# Editing a minibinder against a GST N-terminal domain-containing protein

The surface covered by the binder was mostly helical, with nonpolar and aromatic side chains set among charged ones and a few loops alongside. It belonged to a GST N-terminal domain-containing protein from Rhodospirillales, and the sequence used may be just one domain of it. All structures and binding effects described here were predicted by computation, not measured at the bench.

Target sequence: MTVKLYDLCGKNDIRFSPFCWRIRMALLHKGIMFETVPVRFTEKHKLEFSGQYLMPVIDSDGTVVSDSWAIAEYLDDTFEPPTLFPTGREQARAQQKWLNTLHPLIAKSIIMDIHNVLSVEDQTYFRAKREAMFGVRLEEVQAGRETTREQFRIGIEPLRKQIANQPFASGNAPAYMDYIVFSALKWASQVSDFQMLAENDPVALWFDRVATELGVN

Starting binder, 93 residues: MEEIIKESAPILKQARKEFKAIVEKEDSVEKAEEIIARLLKDIKDPEVKEYAADGAQFRFMSLSIEVAQRVQKEEFSEEENKFIDKALKNFNN

This is the structural model for those sequences.
Amino acid sequence: MTVKLYDLCGKNDIRFSPFCWRIRMALLHKGIMFETVPVRFTEKHKLEFSGQYLMPVIDSDGTVVSDSWAIAEYLDDTFEPPTLFPTGREQARAQQKWLNTLHPLIAKSIIMDIHNVLSVEDQTYFRAKREAMFGVRLEEVQAGRETTREQFRIGIEPLRKQIANQPFASGNAPAYMDYIVFSALKWASQVSDFQMLAENDPVALWFDRVATELGVN
Amino acid sequence: MEEIIKESAPILKQARKEFKAIVEKEDSVEKAEEIIARLLKDIKDPEVKEYAADGAQFRFMSLSIEVAQRVQKEEFSEEENKFIDKALKNFNN
């Protein structure tokens, strides 16, 4: 029984979406066999079966679930241990809400790097939407990234506290609280050479630990 | 492309000014949606209108987070959390 994950892609099949990465990590965590269906920004018609146009979407043997949080809950409700939520779902939701304050900082630091890994048609779509949203050129948004990165490095301190006396945010093993933050950093590393983390930051070691534990180096 | 920015930039700047006046109110989400609808009603290109709406939502979300931190607000209401979640998803779409 194989789960299908509808997964945002760029040119040359690059997979970078932080929300899709959350579900990839959740599937790996639970040992669920899955395949991905790549969907580009301008191929949203491929999601019509789900009744909406955002990714990720899963098809679990005819059961269609969208929204990354709903998918994570579905996986934990439907498939065997290990649980995605060893410290409870409320704590994982709080982690997600905290990450919302950092997500824009990552996005603005790499917005043109994201653009540049897309196919030409998707680049046109992405630039039009994002420039309308920012009211300025994407190049100008990204030009301030050194300052934006410093704000991010200060803002990630709660994770440093979470891992000060344990190897993962979730404790002795990674779980969904880790994957929420891991996936945001994976997003940046997939599209950009711009280093969001300082070389000696404990978060950089934690990132490598999570990647190694789930086999996604 | 310059036309997209020429249409959206002044509207988004005005939206931020108006959001500042209402962001701390109990019905701030409803008021923010009313502001967005009014400021964008005359945009003729439906794609530009949709994308600028997403940008205004993103700005209100960002302001809500900034203010919550400044006044040491411990949690958002369910309505506020739904708005923030949707604004972030639309930004990343």

Every edit was made in the binder. Each round was built on, and compared with, the best design so far, called the reference.

## Round 1: F58L and I65M

F58L with I65M likely disfavored complex formation, by a wide margin. In binder helix 3, F58 had rested against target P104 and I65 against target T101. The variant could not be placed reliably, so it was unclear whether losing the ring or the branched side chain mattered more. The starting design remained the reference.

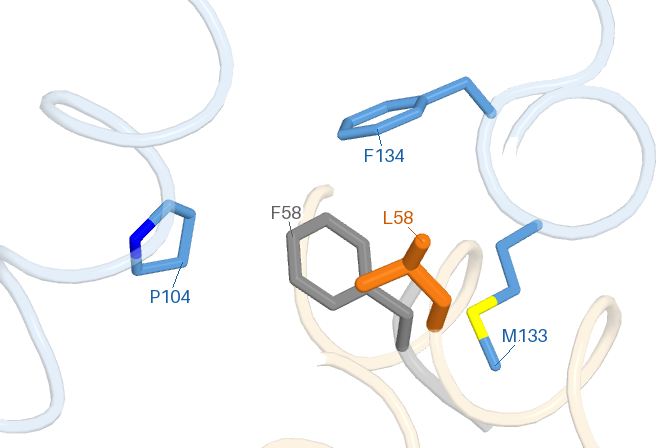
F58L near target P104, M133 and F134, with the old side chain gray, the new one orange and target residues blue. Only one of the repeated predictions is pictured each time, with dashes for its possible hydrogen bonds; the text follows the consensus of the predictions, so the two can differ.

## Round 2: Y51F and N81D

The Y51F/N81D mutant was classified as affinity-enhancing in the prediction. F51, in helix 3, kept the tyrosine's contacts with target A128, K129 and A132, suggesting that the hydroxyl was dispensable. In helix 4, N81 had lain against target K97, and the negatively charged D81 added a salt bridge to it. Either edit could have supplied the gain, and both entered the reference.

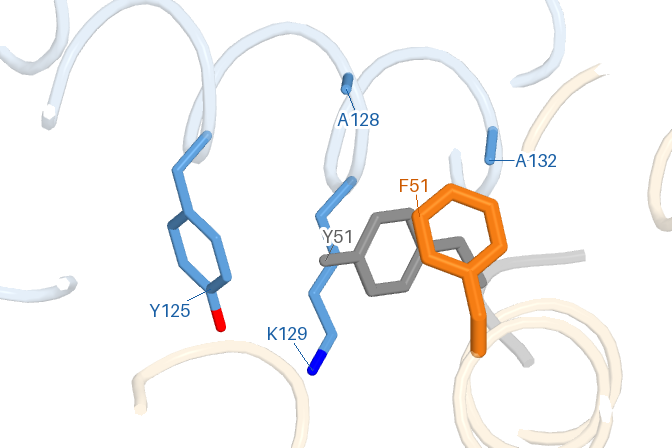
Y51F beside target Y125, A128, K129 and A132.

## Round 3: F58I and L88D

Relative to the reference, F58I with L88D was predicted to reduce binding sharply. F58 had by now settled against target M133 and F134, while L88 in helix 4 covered target N100, H103 and P104. No dependable complex emerged. Shrinking the ring and placing a charge in a snug contact were both plausible costs, and neither edit was kept.

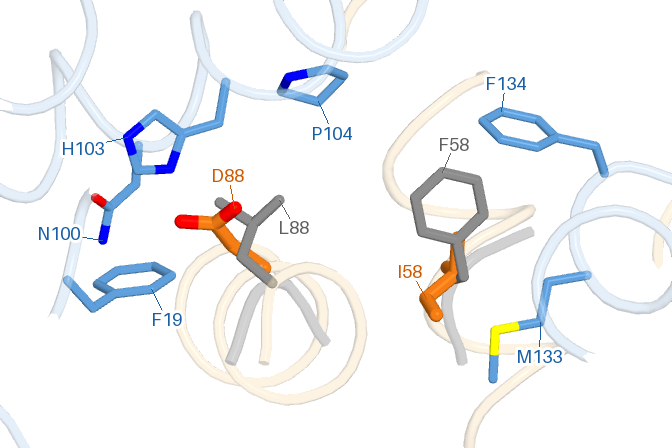
L88D and F58I with target N100, H103, P104, M133 and F134.

## Round 4: R59K and N92F

The computed effect of R59K and N92F on affinity was strongly detrimental. R59, in helix 3, had hydrogen-bonded to the backbone of target A132; K59 reached that of M133 instead. At the end of helix 4, F92 kept the asparagine's contacts with target F19 and H103 and added A107 and W187, but lost the hydrogen bond to H103. Binder M1, L12 and F51 each lost a contact too. The edits' contributions could not be separated, and the reference stood.

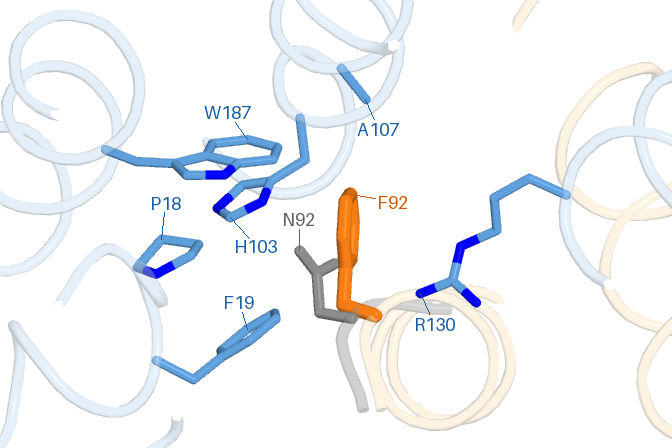
N92F among target F19, H103, A107 and W187.

## Round 5: G55N and F91Y

The G55N/F91Y variant probably bound the target much worse. G55, in helix 3, had only grazed target M133. F91, in helix 4, had nestled among target A107, R130, M133 and F134. The variant had no trustworthy placement and was dropped. An added hydroxyl might have suited that largely nonpolar site poorly, or asparagine might have crowded the glycine's space.

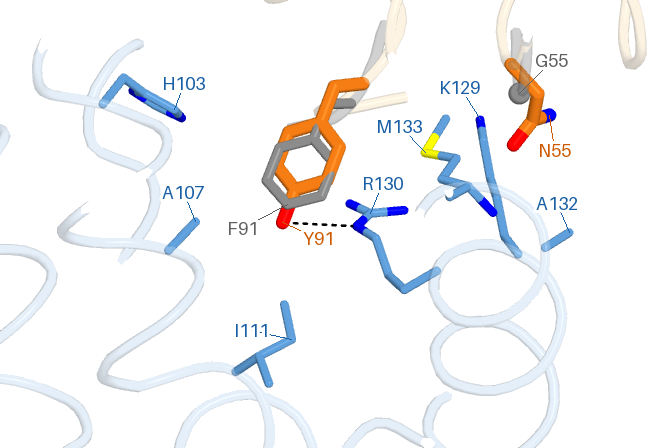
F91Y and G55N near target A107, I111, R130 and M133.

## Round 6: Q69S and N93P

Q69S with N93P likely weighed heavily against complex formation. The terminal N93 had hydrogen-bonded to target K44 and the backbone of M55. The binder shifted, leaving P93 against target P18, F19 and W187, while position 69 in helix 3 traded a faint touch on target T101 for contact with Q151. Proline's lack of a polar side chain may have loosened the tail. Both edits were discarded.

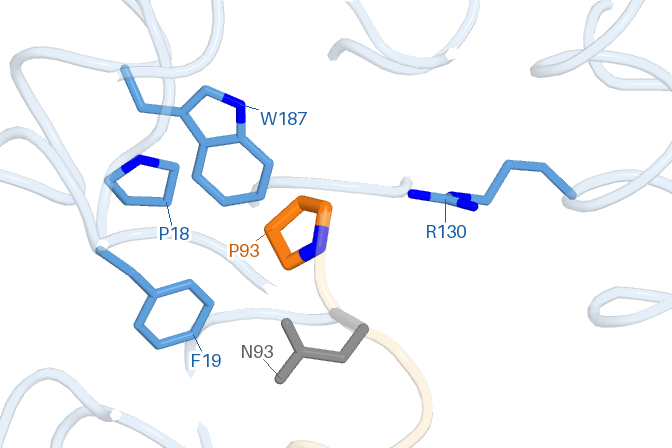
N93P near target P18, F19, R130 and W187, with the old binder laid onto the new pose.

## Round 7: D81F and N93D

The prediction classed the D81F/N93D mutant as affinity-reducing. F81 lay against target K97 and T101 but could not keep the salt bridge to K97. D93 gained salt bridges to target K44 and K129 while losing the asparagine's contacts with M55. The new charge pairs apparently did not offset the losses, and the reference was unchanged.

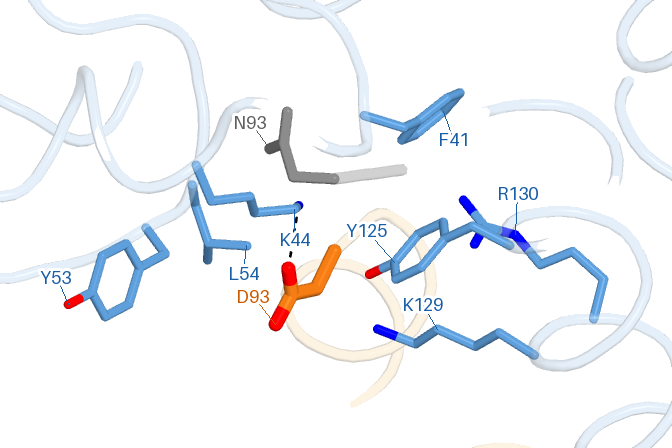
N93D with target K44, L54, Y125, K129 and R130.

## Round 8: I5K and N92F

I5K with N92F was expected to improve binding over the reference. In helix 1, K5 kept the isoleucine's contact with target A128 and added a salt bridge to E131. F92 gave up the asparagine's hydrogen bond to target H103 and settled against P18, F19 and W187, a nonpolar cluster suited to a ring.

N92F had also appeared in round 4, which cast suspicion on R59K there, although the ring had sat differently and neither round isolated it. Both edits were carried forward.

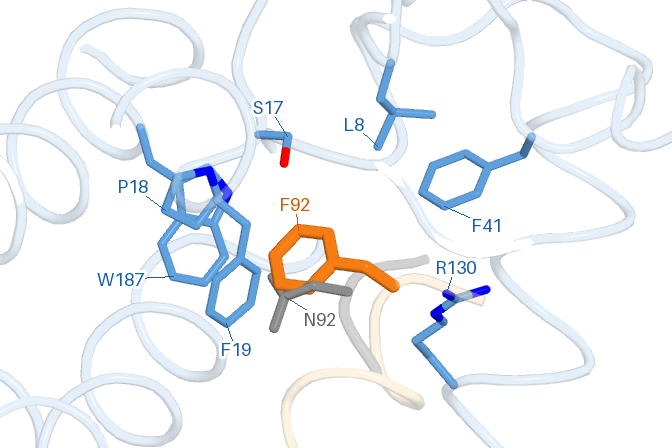
N92F beside target P18, F19 and W187.

## Round 9: A52I and I65F

The modelled effect of A52I and I65F on affinity was beneficial. Both lay in helix 3. Position 52 made no lasting target contact before or after. I65 had only brushed target T101 and P104, whereas the larger F65 rested firmly on both. Filling that gap was the more visible explanation, though I52 might have helped within the binder's fold. This variant became the reference.

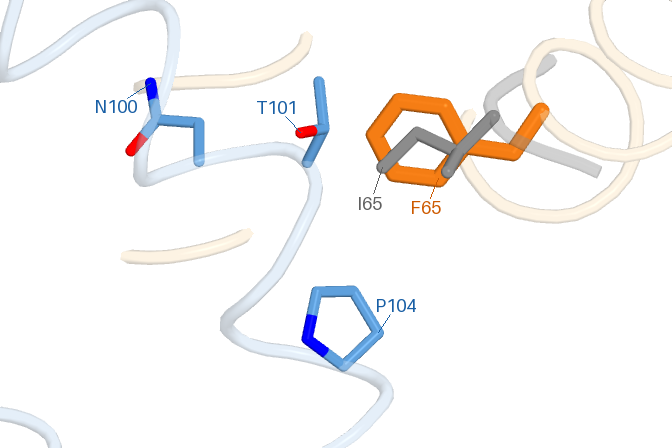
I65F with target N100, T101 and P104.

## Round 10: D85E and F91D

The D85E/F91D variant probably bound far more weakly. D85, in helix 4, had sat near the like-charged target D67, and glutamate retained that charge. F91D replaced a ring surrounded by target A107, I111, R130, M133 and F134 with a small carboxylate. No credible complex was obtained, and the pair was dropped. As in round 5, disturbing F91 was a plausible cause.

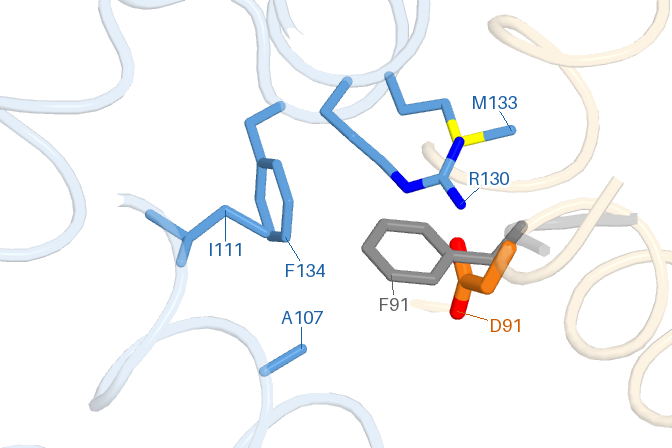
F91D among target A107, I111, R130, M133 and F134.

## Round 11: M1Q and D85N

M1Q with D85N likely made complex formation much less favorable. The N-terminal M1 had leaned on target Y125 and A128; Q1 touched T124 and A128. N85 removed the like-charge pairing with target D67 and hydrogen-bonded to N100, but binder I84, L88 and F91 each lost a contact. Looser packing along helix 4 may have outweighed that relief. Neither edit was retained.

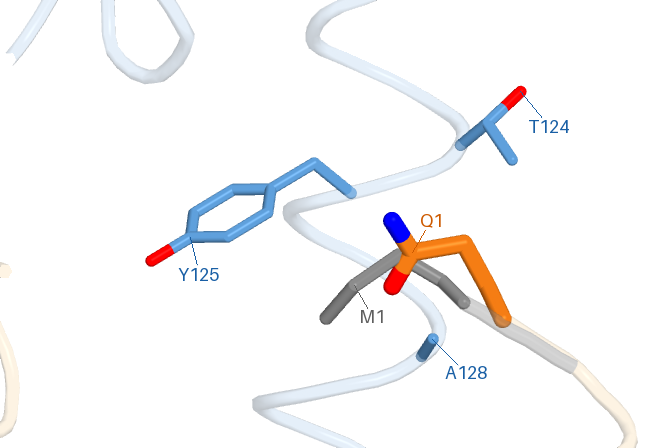
M1Q near target T124, Y125 and A128.

## Round 12: M61A and Q69N

The M61A/Q69N mutant was predicted to be strongly affinity-reducing. In helix 3, M61 had skimmed target P104 and Q69 had skimmed Q151, and neither shorter replacement held a contact. Such small direct changes explained the result poorly, although binder L88 also lost target H103 and P104. The reference was kept.

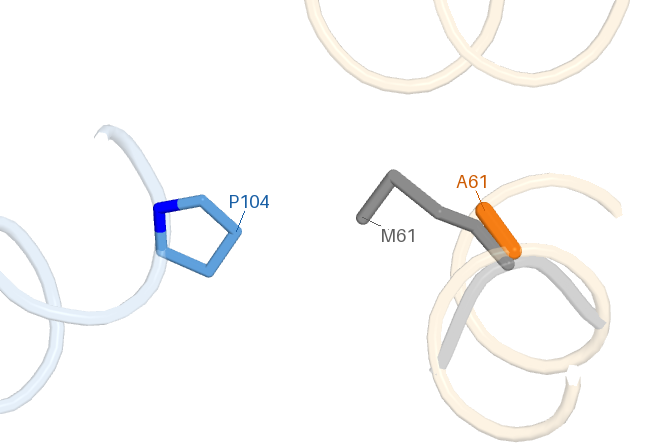
M61A near target P104.

## Round 13: F51Q and D54S

F51Q with D54S was computed to weaken binding greatly. F51 had covered target A128, K129 and A132, while Q51 made only glancing contacts. D54, also in helix 3, had formed a salt bridge with target K129; S54 lost it and touched M133. Removing both the ring and the opposite charge probably undermined the hold on this target helix. The pair was rejected.

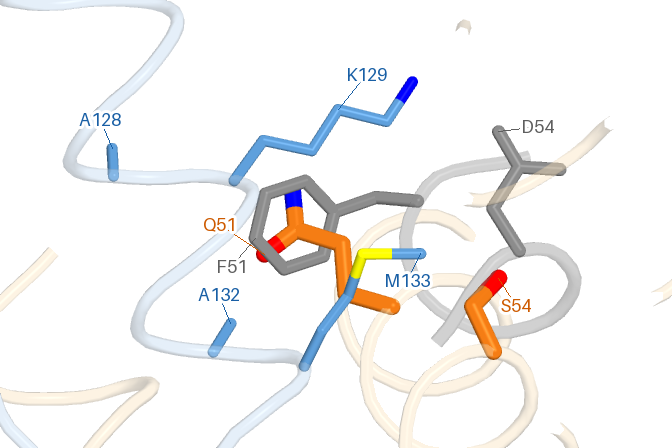
F51Q and D54S with target A128, K129, A132 and M133.

## Round 14: D54A and R59H

The expected effect of D54A and R59H on affinity was severely detrimental. A54 lost the salt bridge to target K129 and scarcely reached M133. H59 exchanged the arginine's bond to the backbone of target A132 for one to K108, and the binder shifted. Losing two polar anchors together may have let it slide. The reference stayed in place.

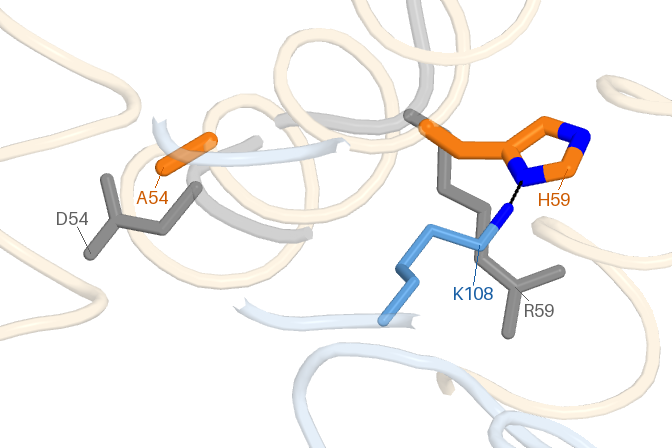
R59H and D54A with target K108, the old binder laid onto the new pose.

## Round 15: E78Q and F92Y

The E78Q/F92Y variant probably bound the target less well. E78, in helix 4, had formed a salt bridge with target K97, which neutral Q78 lost. Y92 kept target F19 and W187 and hydrogen-bonded to H103, but left P18. The new bonds seemingly did not repay the lost charge pair and altered packing, and the edits were not adopted.

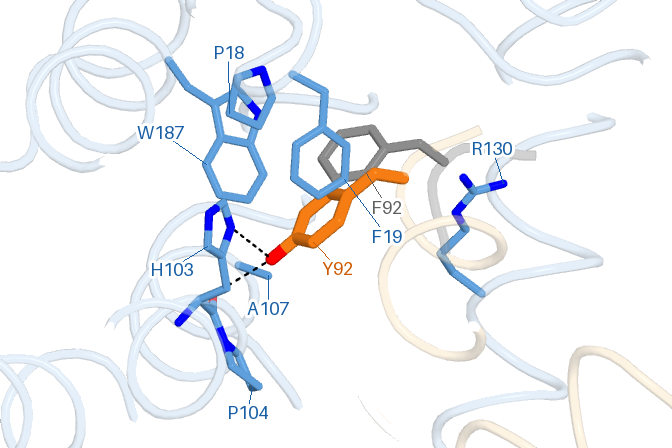
F92Y near target P18, F19, H103 and W187.

## Round 16: A53L and V67S

A53L with V67S likely disfavored complex formation strongly. Neither helix 3 position held a target contact before or after, so direct contacts did not explain the result. Added bulk at 53 or polarity at 67 may have disturbed the binder's own fold. Both were set aside.

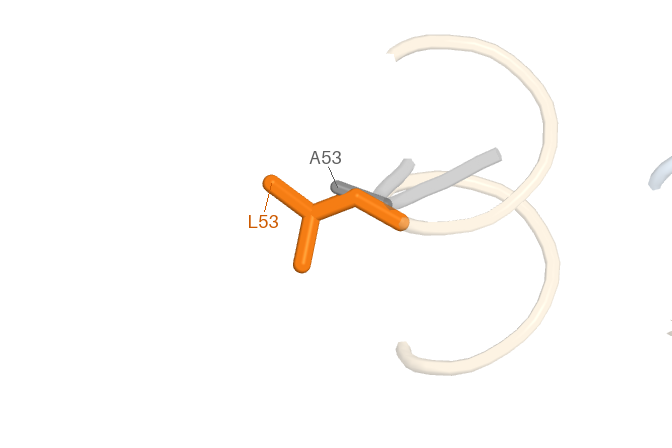
A53L, with no target residue close enough to be drawn.

## Round 17: L12Y and K89W

The L12Y/K89W mutant was modelled as markedly affinity-reducing. L12, in helix 1, had rested on target A132, which Y12 hardly reached. In helix 4, W89 spread over target F19, L54, S66 and D67 but forfeited the lysine's salt bridge to D67. Binder M1 and K5 also lost contacts, suggesting that the added bulk unsettled the fit. The reference held.

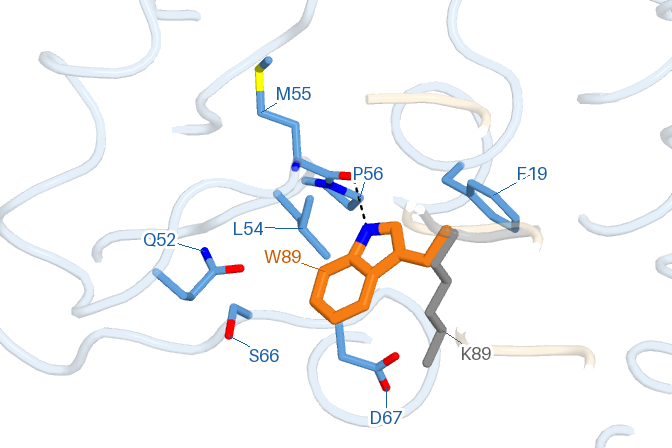
K89W among target F19, L54, M55, S66 and D67.

## Round 18: E78V and N93W

E78V with N93W was predicted to cut binding substantially. V78 lost the salt bridge to target K97. W93 lay against target K44, Y53 and L54 but lacked the asparagine's hydrogen bond to K44. Nonpolar side chains apparently served these two lysines poorly, and neither edit was carried forward.

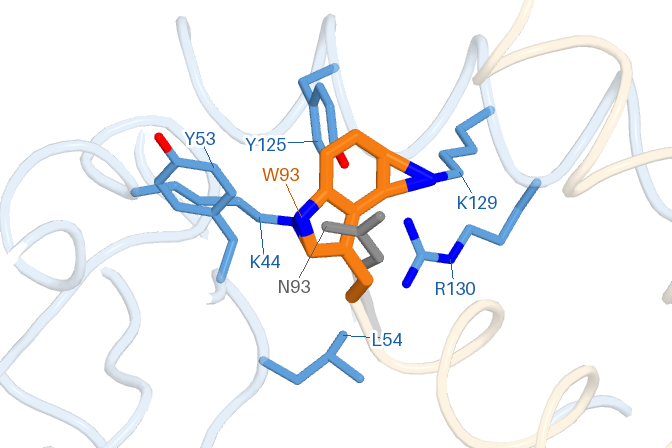
N93W beside target K44, Y53, L54, Y125 and R130.

## The best design

The round 9 design was the best overall, carrying I5K, Y51F, A52I, I65F, N81D and N92F. Its predicted binding was far better than the starting design's, and its interface was modelled with confidence.

Final sequence: MEEIKKESAPILKQARKEFKAIVEKEDSVEKAEEIIARLLKDIKDPEVKEFIADGAQFRFMSLSFEVAQRVQKEEFSEEEDKFIDKALKNFFN

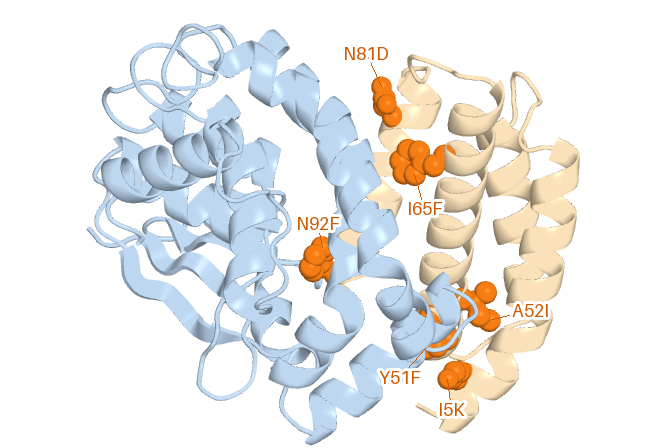
The whole final complex, with the target pale blue, the binder pale orange and side chains that differ from the start as orange spheres.

## What the predictions favored for this target

Because edits came in pairs, these preferences were inferences. The predictions favored phenylalanines on the target's largely nonpolar patches: binder F51 on A128 and A132, F58 on M133 and F134, F65 on T101 and P104, F91 among A107, I111, M133 and F134, and F92 against P18, F19 and W187. Binder L88 added nonpolar packing against target H103 and P104.

Around these, they favored complementary charges: binder K5 with target E131, D54 with K129, K89 with D67, and acidic residues at 78 and 81 near target K97. Binder R59 supplied a hydrogen bond to the backbone of target A132, and the terminal N93 one to target K44.

The changes to avoid were shrinking or adding polarity to the packed rings, putting a charge at 88 or 91, and trading salt bridges or polar anchors for bulk. Extra contacts did not guarantee better predicted binding, and positions away from the target were not necessarily free to change.